A nanobody against a Streptomyces sortase family protein

The surface covered by this nanobody was a patch of beta strands and adjoining loops, rich in tyrosines, leucines and prolines, with a glutamate in one loop. It belonged to an LPXTG-site transpeptidase (sortase) family protein from Streptomyces. Binding was never measured, and every structure and outcome here came from computational prediction.

Target sequence, possibly one domain of the protein: MSLRHLDRLRPGDRLVLATREATYTYVVDQVLPRTSARDGGVLKPVPRSDVRAGYGYRTAGYYLTLTTCTPAYTSTYRLVVWGKLRSTTPR

Starting nanobody: DVQLVESGGGVVQPGGSLRLSCVASGYPVFYFAFGWYRQAPGKEREKVAHILLLGQTRYADSAKGRFTISRDESKNTVYLQMNSLRPEDTAAYYCRAYNVIYGIEYWGQGTLVTVSS

Computed backbone of the complex, before any changes:
Amino acid sequence: MSLRHLDRLRPGDRLVLATREATYTYVVDQVLPRTSARDGGVLKPVPRSDVRAGYGYRTAGYYLTLTTCTPAYTSTYRLVVWGKLRSTTPR
Amino acid sequence: DVQLVESGGGVVQPGGSLRLSCVASGYPVFYFAFGWYRQAPGKEREKVAHILLLGQTRYADSAKGRFTISRDESKNTVYLQMNSLRPEDTAAYYCRAYNVIYGIEYWGQGTLVTVSS
Repeated sequence: MSLRHLDRLRPGDRLVLATREATYTYVVDQVLPRTSARDGGVLKPVPRSDVRAGYGYRTAGYYLTLTTCTPAYTSTYRLVVWGKLRSTTPR
Repeated sequence: DVQLVESGGGVVQPGGSLRLSCVASGYPVFYFAFGWYRQAPGKEREKVAHILLLGQTRYADSAKGRFTISRDESKNTVYLQMNSLRPEDTAAYYCRAYNVIYGIEYWGQGTLVTVSS
């Protein structure tokens, strides 16, 4: 999956992952514009920022986590986008 | 370090029923899609059924109407209920757990089903 414009994603945008067995449709739910590159909580199965209060989730669910470095060419910060699984369509 | 152990196979007469179990350990079944596959001697492995993260199911034509896949999170177990068994259902049956987001899959060791008079 190549995401060239992660910084343009907004809540409500759809992210479609097509596989041999199913199509997965996620909807962007939260955007964390900037957090520490060492913020490991954003990547957990129930994602929750260890650094930025109020970002993340408290219940089990099917989340898609997309991240990129910010600014480019550094590893100091990252942008995080979380999607929630809206539907699966069997093939 | 996820492990899948199938059980419930055996010998049964045509028209009979069996329930296969796939007990997962090391991680909750909630996070995986699951499939049941089978391989008869001299044949290629084929998918029999799958259940996706949101509970949607799909069956091979040979299994539709006779087999039911289900997931029990409380027992961390996936089942294949097989009814109206036929000799053509004779095979080793395998459980597959997978998550496409993480790019991971696990297979069980298989359980043998024999349908004969």

Numbering ran sequentially along each chain, without an antibody scheme. In the starting nanobody, Phe30 and Tyr31 of CDR1 lay against the target's Ala60 to Tyr62 stretch and Pro45, respectively. Leu52, Leu53 and Leu54 of CDR2 covered a patch including target Tyr62, Leu85 and Thr88, while Val100 and Ile101 of CDR3 reached target Tyr24 and Tyr26. Polar framework and CDR3 side chains surrounded target Glu21. Each step applied swaps to the reference, the best design up to that point, and was judged against it.

Step 1 combined p.Tyr27Phe and p.Phe30Leu in CDR1 with p.Leu52Ile in CDR2, and predicted affinity decreased sharply. Binder Tyr27 had only grazed target Pro45, whereas binder Phe30 and Leu52 had been well seated. The variant could not be placed reliably on the target, so its contacts were unknown.

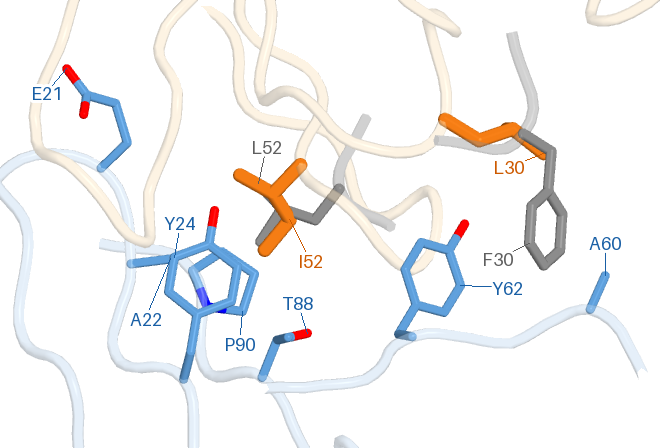
The swaps p.Leu52Ile and p.Phe30Leu, with old side chains in gray, new ones in orange and target residues, including Ala22, Tyr62 and Thr88, in blue. Dashes in these pictures mark polar contacts in a single prediction; the text follows the consensus of the predictions, so the two can differ.

Step 2, with p.Phe30Leu, p.Leu53Gln and p.Arg96Tyr, was predicted to impair binding severely. It removed an aromatic ring and a leucine from target Tyr62, along with the CDR3 charge that had paired with target Glu21. No dependable binding arrangement emerged, and the swaps could not be judged separately.

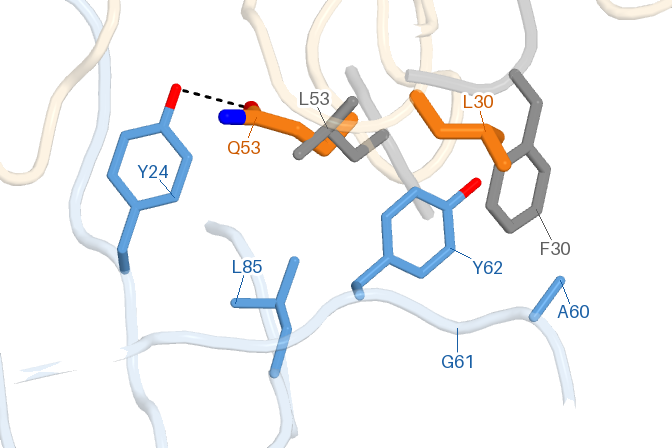
The swaps p.Leu53Gln and p.Phe30Leu near target Tyr24, Tyr62 and Leu85.

In step 3, p.Arg58Leu in CDR2 increased predicted affinity and gave a new reference. The arginine had rested on target Pro90 and Arg91, hydrogen bonding to the latter's backbone. Leucine kept only the proline contact, plausibly suiting that nonpolar ring without putting a positive charge beside another. Elsewhere, binder His50 met target Glu21 and binder Leu53 reached target Tyr24, while the losses included the salt bridge from binder Lys47 to target Glu21.

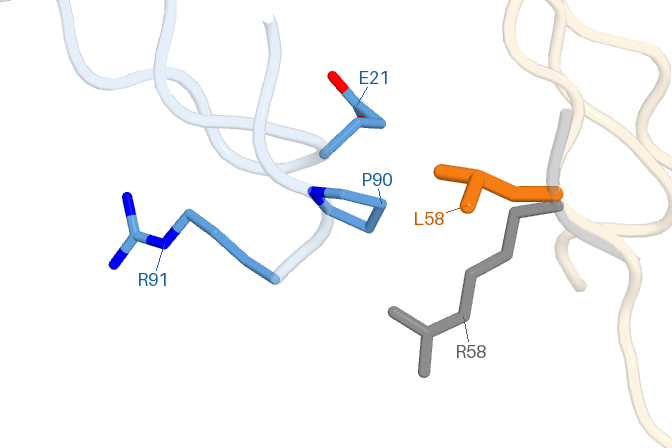
The swap p.Arg58Leu with target Glu21, Pro90 and Arg91.

Step 4 brought p.Phe30Arg, p.Gln56Arg and p.Val100Ile, and predicted affinity decreased. The new Arg30 lacked the contact with target Gly61 and the backbone hydrogen bond to target Tyr62, and Arg56 in CDR2 gave up a hydrogen bond to target Thr88. Binder Ile100 spread onto target Thr19 and Tyr26, apparently without making up for these losses.

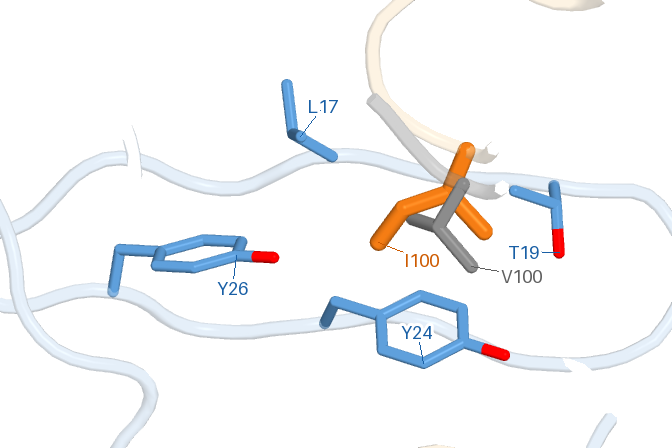
The swap p.Val100Ile among target Leu17, Thr19, Tyr24 and Tyr26.

Step 5, p.Leu53Ile alone, was predicted to impair binding. Leucine had touched target Tyr24, Tyr62 and Leu85, but isoleucine held only Tyr62, backbone hydrogen bond included. The two side chains have the same atoms, so the likely cause was shape, with isoleucine branching closer to the backbone.

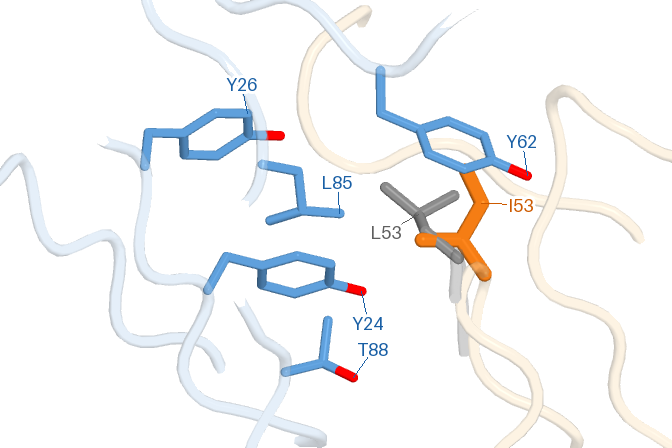
The swap p.Leu53Ile beside target Tyr24, Tyr62 and Leu85.

Step 6 joined p.Leu53Ile to p.Val100Ile and p.Ile101Tyr, with a large decrease in predicted affinity. Both new isoleucines kept their predecessors' contacts. Binder Tyr101 stayed on target Tyr26 and Leu64 and added hydrogen bonds to that tyrosine and the backbone of target Tyr63. The contacts did not explain the result.

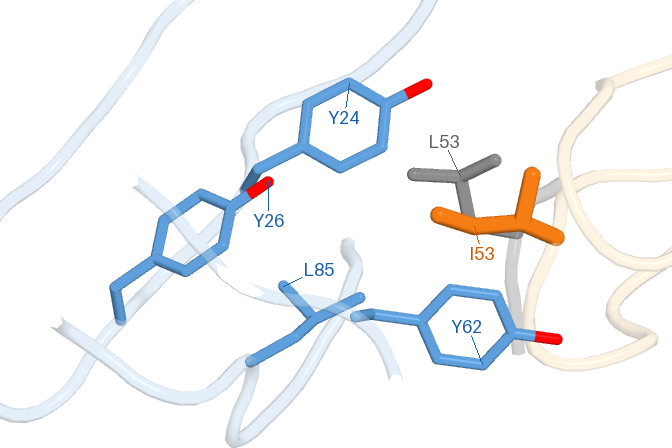
The swap p.Leu53Ile with target Tyr24, Tyr26, Tyr62 and Leu85.

In step 7, p.Phe30Trp was predicted to impair binding greatly. Phenylalanine had lain along target Ala60, Gly61 and Tyr62, and with tryptophan no trustworthy complex was obtained. Aromatic character alone was evidently insufficient, and the larger ring may not have fitted.

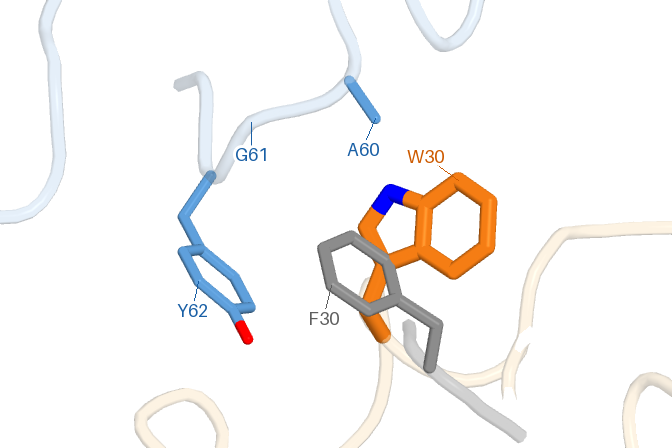
The swap p.Phe30Trp with target Ala60, Gly61 and Tyr62.

Step 8 made p.Val100Tyr, and predicted affinity decreased. Valine had touched target Tyr24, while tyrosine also reached target Leu17, Thr19 and Tyr26, hydrogen bonding to the last. However, binder His50 and Leu53 came away from target Glu21 and Tyr24, respectively. The bulky ring may have won its contacts at the expense of the surrounding fit.

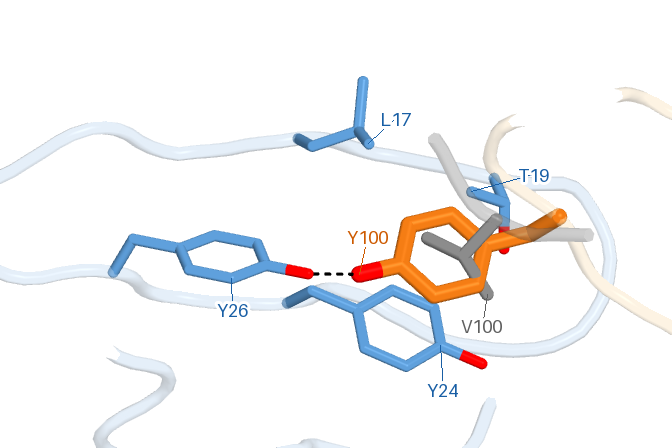
The swap p.Val100Tyr among target Leu17, Thr19, Tyr24 and Tyr26.

Step 9 combined p.Gln56Asn, the reversal p.Leu58Arg and p.Val100Ile, and was predicted to impair binding. The binder's shorter Asn56 lost the hydrogen bond to target Thr88, its Arg58 stayed on target Pro90, and its Ile100 added target Tyr26. Binder Leu53 also lost its backbone hydrogen bond. Undoing step 3 probably contributed.

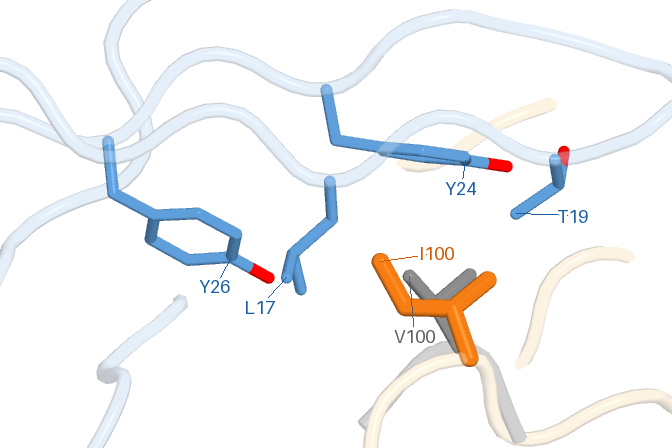
The swap p.Val100Ile facing target Thr19, Tyr24 and Tyr26.

With p.Leu52Val, p.Leu53Thr and p.Arg96Tyr in step 10, predicted affinity decreased steeply. The swaps shortened CDR2 side chains that had covered target Ala22, Tyr62 and nearby residues, and removed the salt bridge to target Glu21. The nanobody's placement became too uncertain to show which loss mattered.

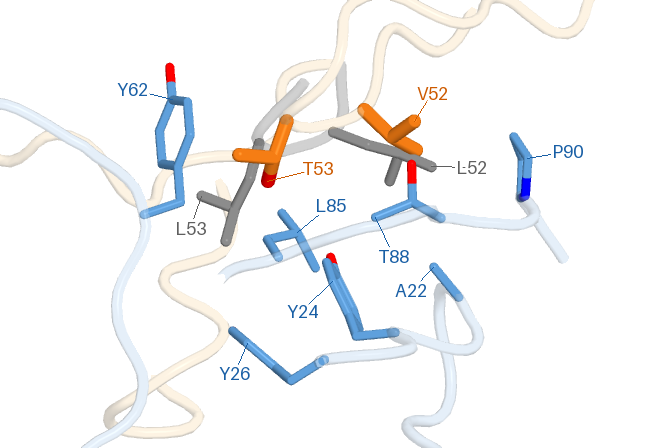
The swaps p.Leu53Thr and p.Leu52Val near target Ala22, Tyr62, Leu85 and Thr88.

Step 11 isolated p.Leu52Ile, which decreased predicted affinity. The side chain kept target Thr88 but traded target Ala22 for Tyr24, and binder Leu53 lost its backbone hydrogen bond to target Tyr62. Branching near the main chain may have nudged the loop out of position.

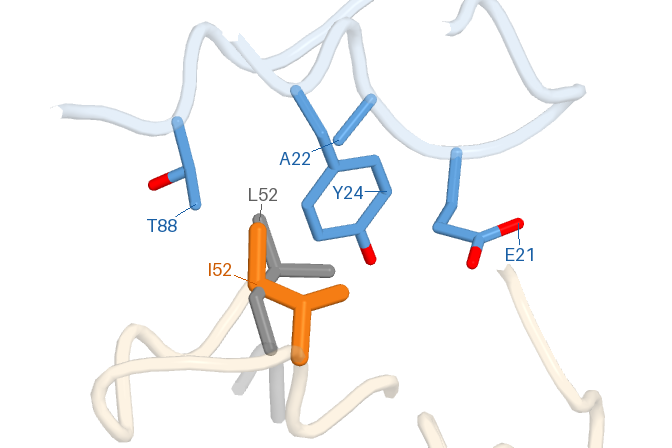
The swap p.Leu52Ile beside target Ala22, Tyr24 and Thr88.

Step 12, p.Phe30Arg by itself, was predicted to impair binding severely. A flexible, charged chain replaced the ring that had lain on target Ala60 to Tyr62, and no reliable complex resulted. Why the same swap had done less harm with its companions in step 4 remained unclear.

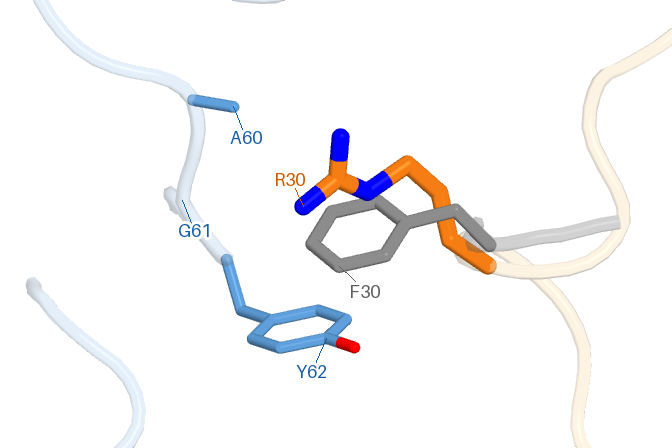
The swap p.Phe30Arg with target Ala60, Gly61 and Tyr62.

In step 13, p.His50Asn in CDR2 was predicted to improve binding, and it joined p.Arg58Leu in the reference. Histidine had pressed against target Glu21, whereas asparagine scarcely reached it. No new contact accounted for the gain, though a smaller polar side chain may have eased crowding around the glutamate.

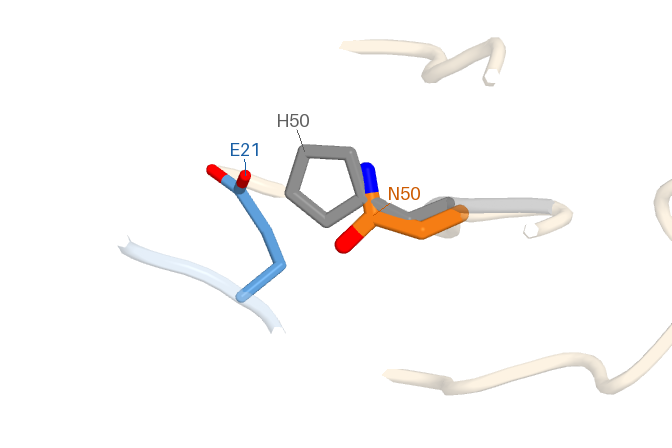
The swap p.His50Asn next to target Glu21.

Step 14 made p.Leu54Phe, and predicted affinity decreased greatly. The ring retained target Tyr62, Leu85 and Ser87 but touched Arg86 in place of Thr88, and binder Leu52 also lost target Thr88. The extra bulk seemed to shift CDR2 off that part of the strand.

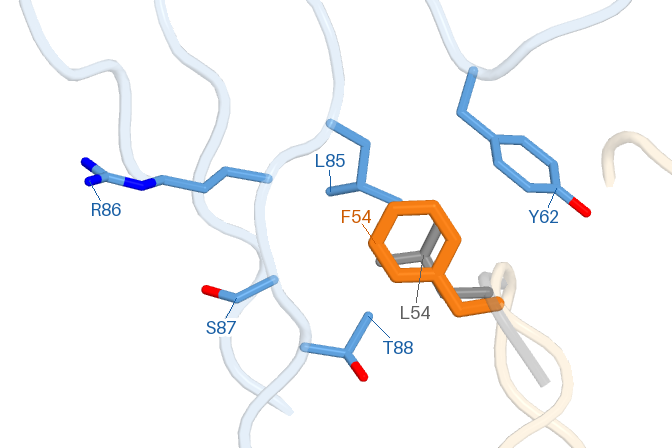
The swap p.Leu54Phe against target Tyr62 and Leu85 to Thr88.

Step 15 changed CDR3 with p.Tyr98Leu, p.Gly103Ala and p.Ile104Thr, and predicted affinity increased, so all three entered the reference. Binder Leu98 sat on target Thr19 as the tyrosine had, and binder Val100 now touched that threonine too. Binder positions 103 and 104 made no consistent target contact before or after. The loop may have settled more favorably, but no single swap could be credited.

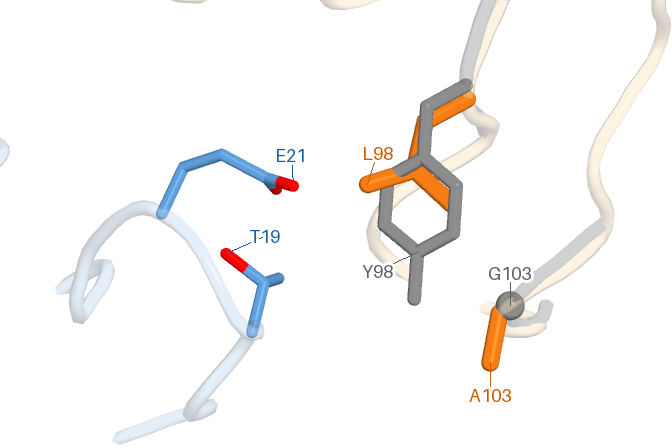
The swaps p.Tyr98Leu and p.Gly103Ala with target Thr19 and Glu21.

Step 16, combining p.Phe30Arg, the reversal p.Asn50His and p.Gln56Asn, was predicted to impair binding heavily. Binder Arg30 touched only target Tyr62, without the backbone hydrogen bond. The histidine returned to target Glu21, which lost its hydrogen bond from binder Tyr37. Binder Asn56 still bonded to target Thr88 but no longer reached Pro90.

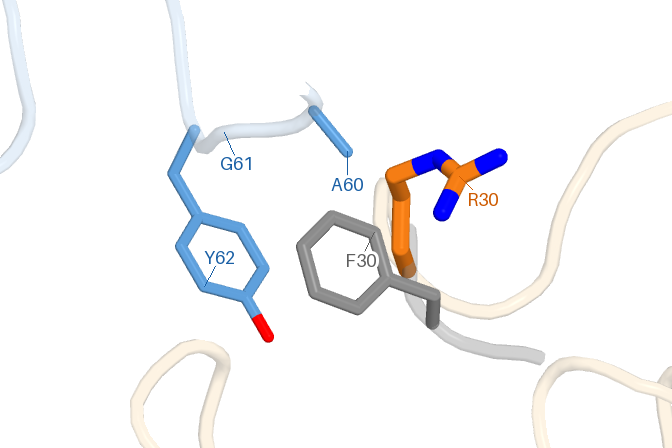
The swap p.Phe30Arg alongside target Ala60, Gly61 and Tyr62.

In step 17, p.Phe30Tyr caused a large decrease in predicted affinity. Tyrosine still leaned on target Tyr62 but lost the backbone hydrogen bond and the contacts with target Ala60 and Gly61. Binder Ile101 also left target Tyr26. The site apparently lacked the room, or a polar partner, for even one added hydroxyl.

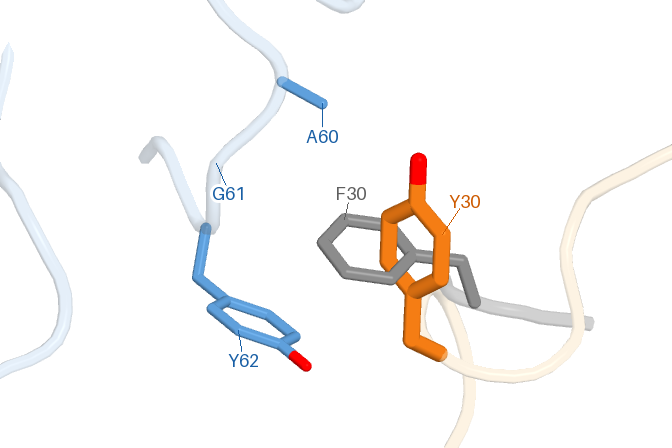
The swap p.Phe30Tyr with target Ala60, Gly61 and Tyr62.

Step 18 introduced p.Tyr31Met, p.Leu53Trp and p.Gln56Phe, and predicted affinity decreased sharply. The swaps took a ring off target Pro45, enlarged a closely fitted leucine and removed the amide that had bonded to target Thr88. Crowding in CDR2 was plausible, but the modelled arrangement was too doubtful to confirm it.

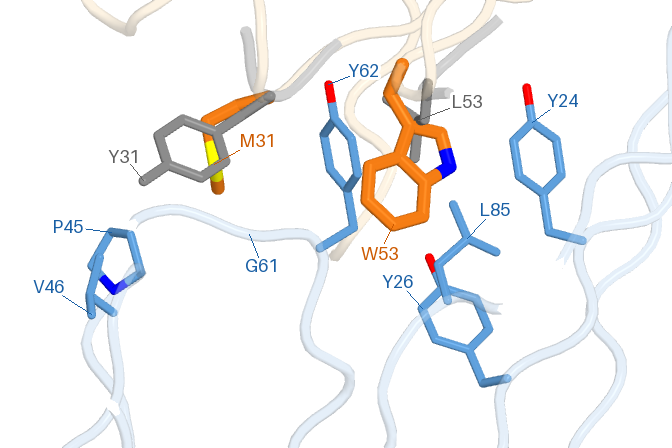
The swaps p.Leu53Trp and p.Tyr31Met, with the variant overlaid on the earlier design's pose, near target Tyr24, Pro45, Tyr62 and Leu85.

Step 19, with p.Phe30Val, p.Tyr31Gln and p.Asn50Ser, was predicted to impair binding greatly, leaving the reference unchanged. Binder Val30 kept the backbone hydrogen bond to target Tyr62 but none of the ring's packing. Binder Gln31 moved from target Pro45 to Gly61 and Tyr62, and binder Ser50 had no lasting contact. Losing the phenylalanine was a likely contributor, given the other swaps there.

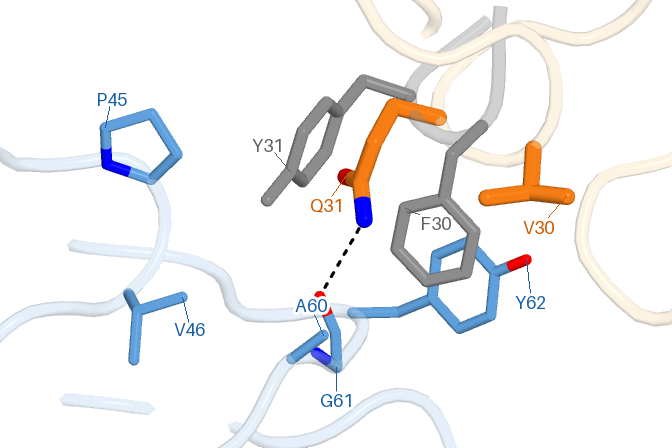
The swaps p.Phe30Val and p.Tyr31Gln near target Pro45, Gly61 and Tyr62.

The best design overall was that of step 15, carrying p.His50Asn, p.Arg58Leu, p.Tyr98Leu, p.Gly103Ala and p.Ile104Thr. Its predicted affinity was far higher than the starting nanobody's, and its interface was modelled with confidence.

Final nanobody: DVQLVESGGGVVQPGGSLRLSCVASGYPVFYFAFGWYRQAPGKEREKVANILLLGQTLYADSAKGRFTISRDESKNTVYLQMNSLRPEDTAAYYCRALNVIYATEYWGQGTLVTVSS

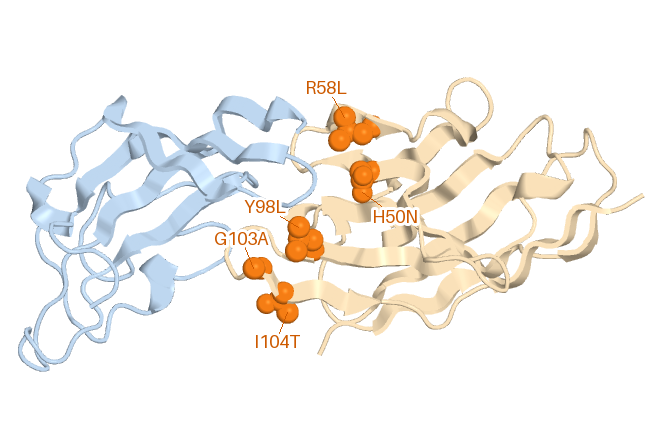
The whole final complex, with the target in pale blue, the binder in pale orange and side chains that differ from the start as orange spheres.

The predictions favored a closely fitted hydrophobic core, with binder Phe30 on target Ala60 to Tyr62 and binder Leu52, Leu53 and Leu54 across target Tyr24, Tyr62, Leu85 and Thr88. Backbone hydrogen bonds tied binder positions 30 and 53 to target Tyr62. Every variant that altered this core decreased predicted affinity, even through an added hydroxyl or a shifted branch.

Around the core, the predictions favored binder Gln56 for reaching target Thr88, leucine at binder position 58 on target Pro90, and asparagine over histidine at binder position 50, with binder Tyr37 and Arg96 retained as polar partners for target Glu21. The preferred CDR3 presented aliphatic Leu98, Val100 and Ile101. The changes to avoid, by these predictions, were larger rings at binder positions 30, 54 and 100, a positive charge at 30, and isoleucine at 52 or 53.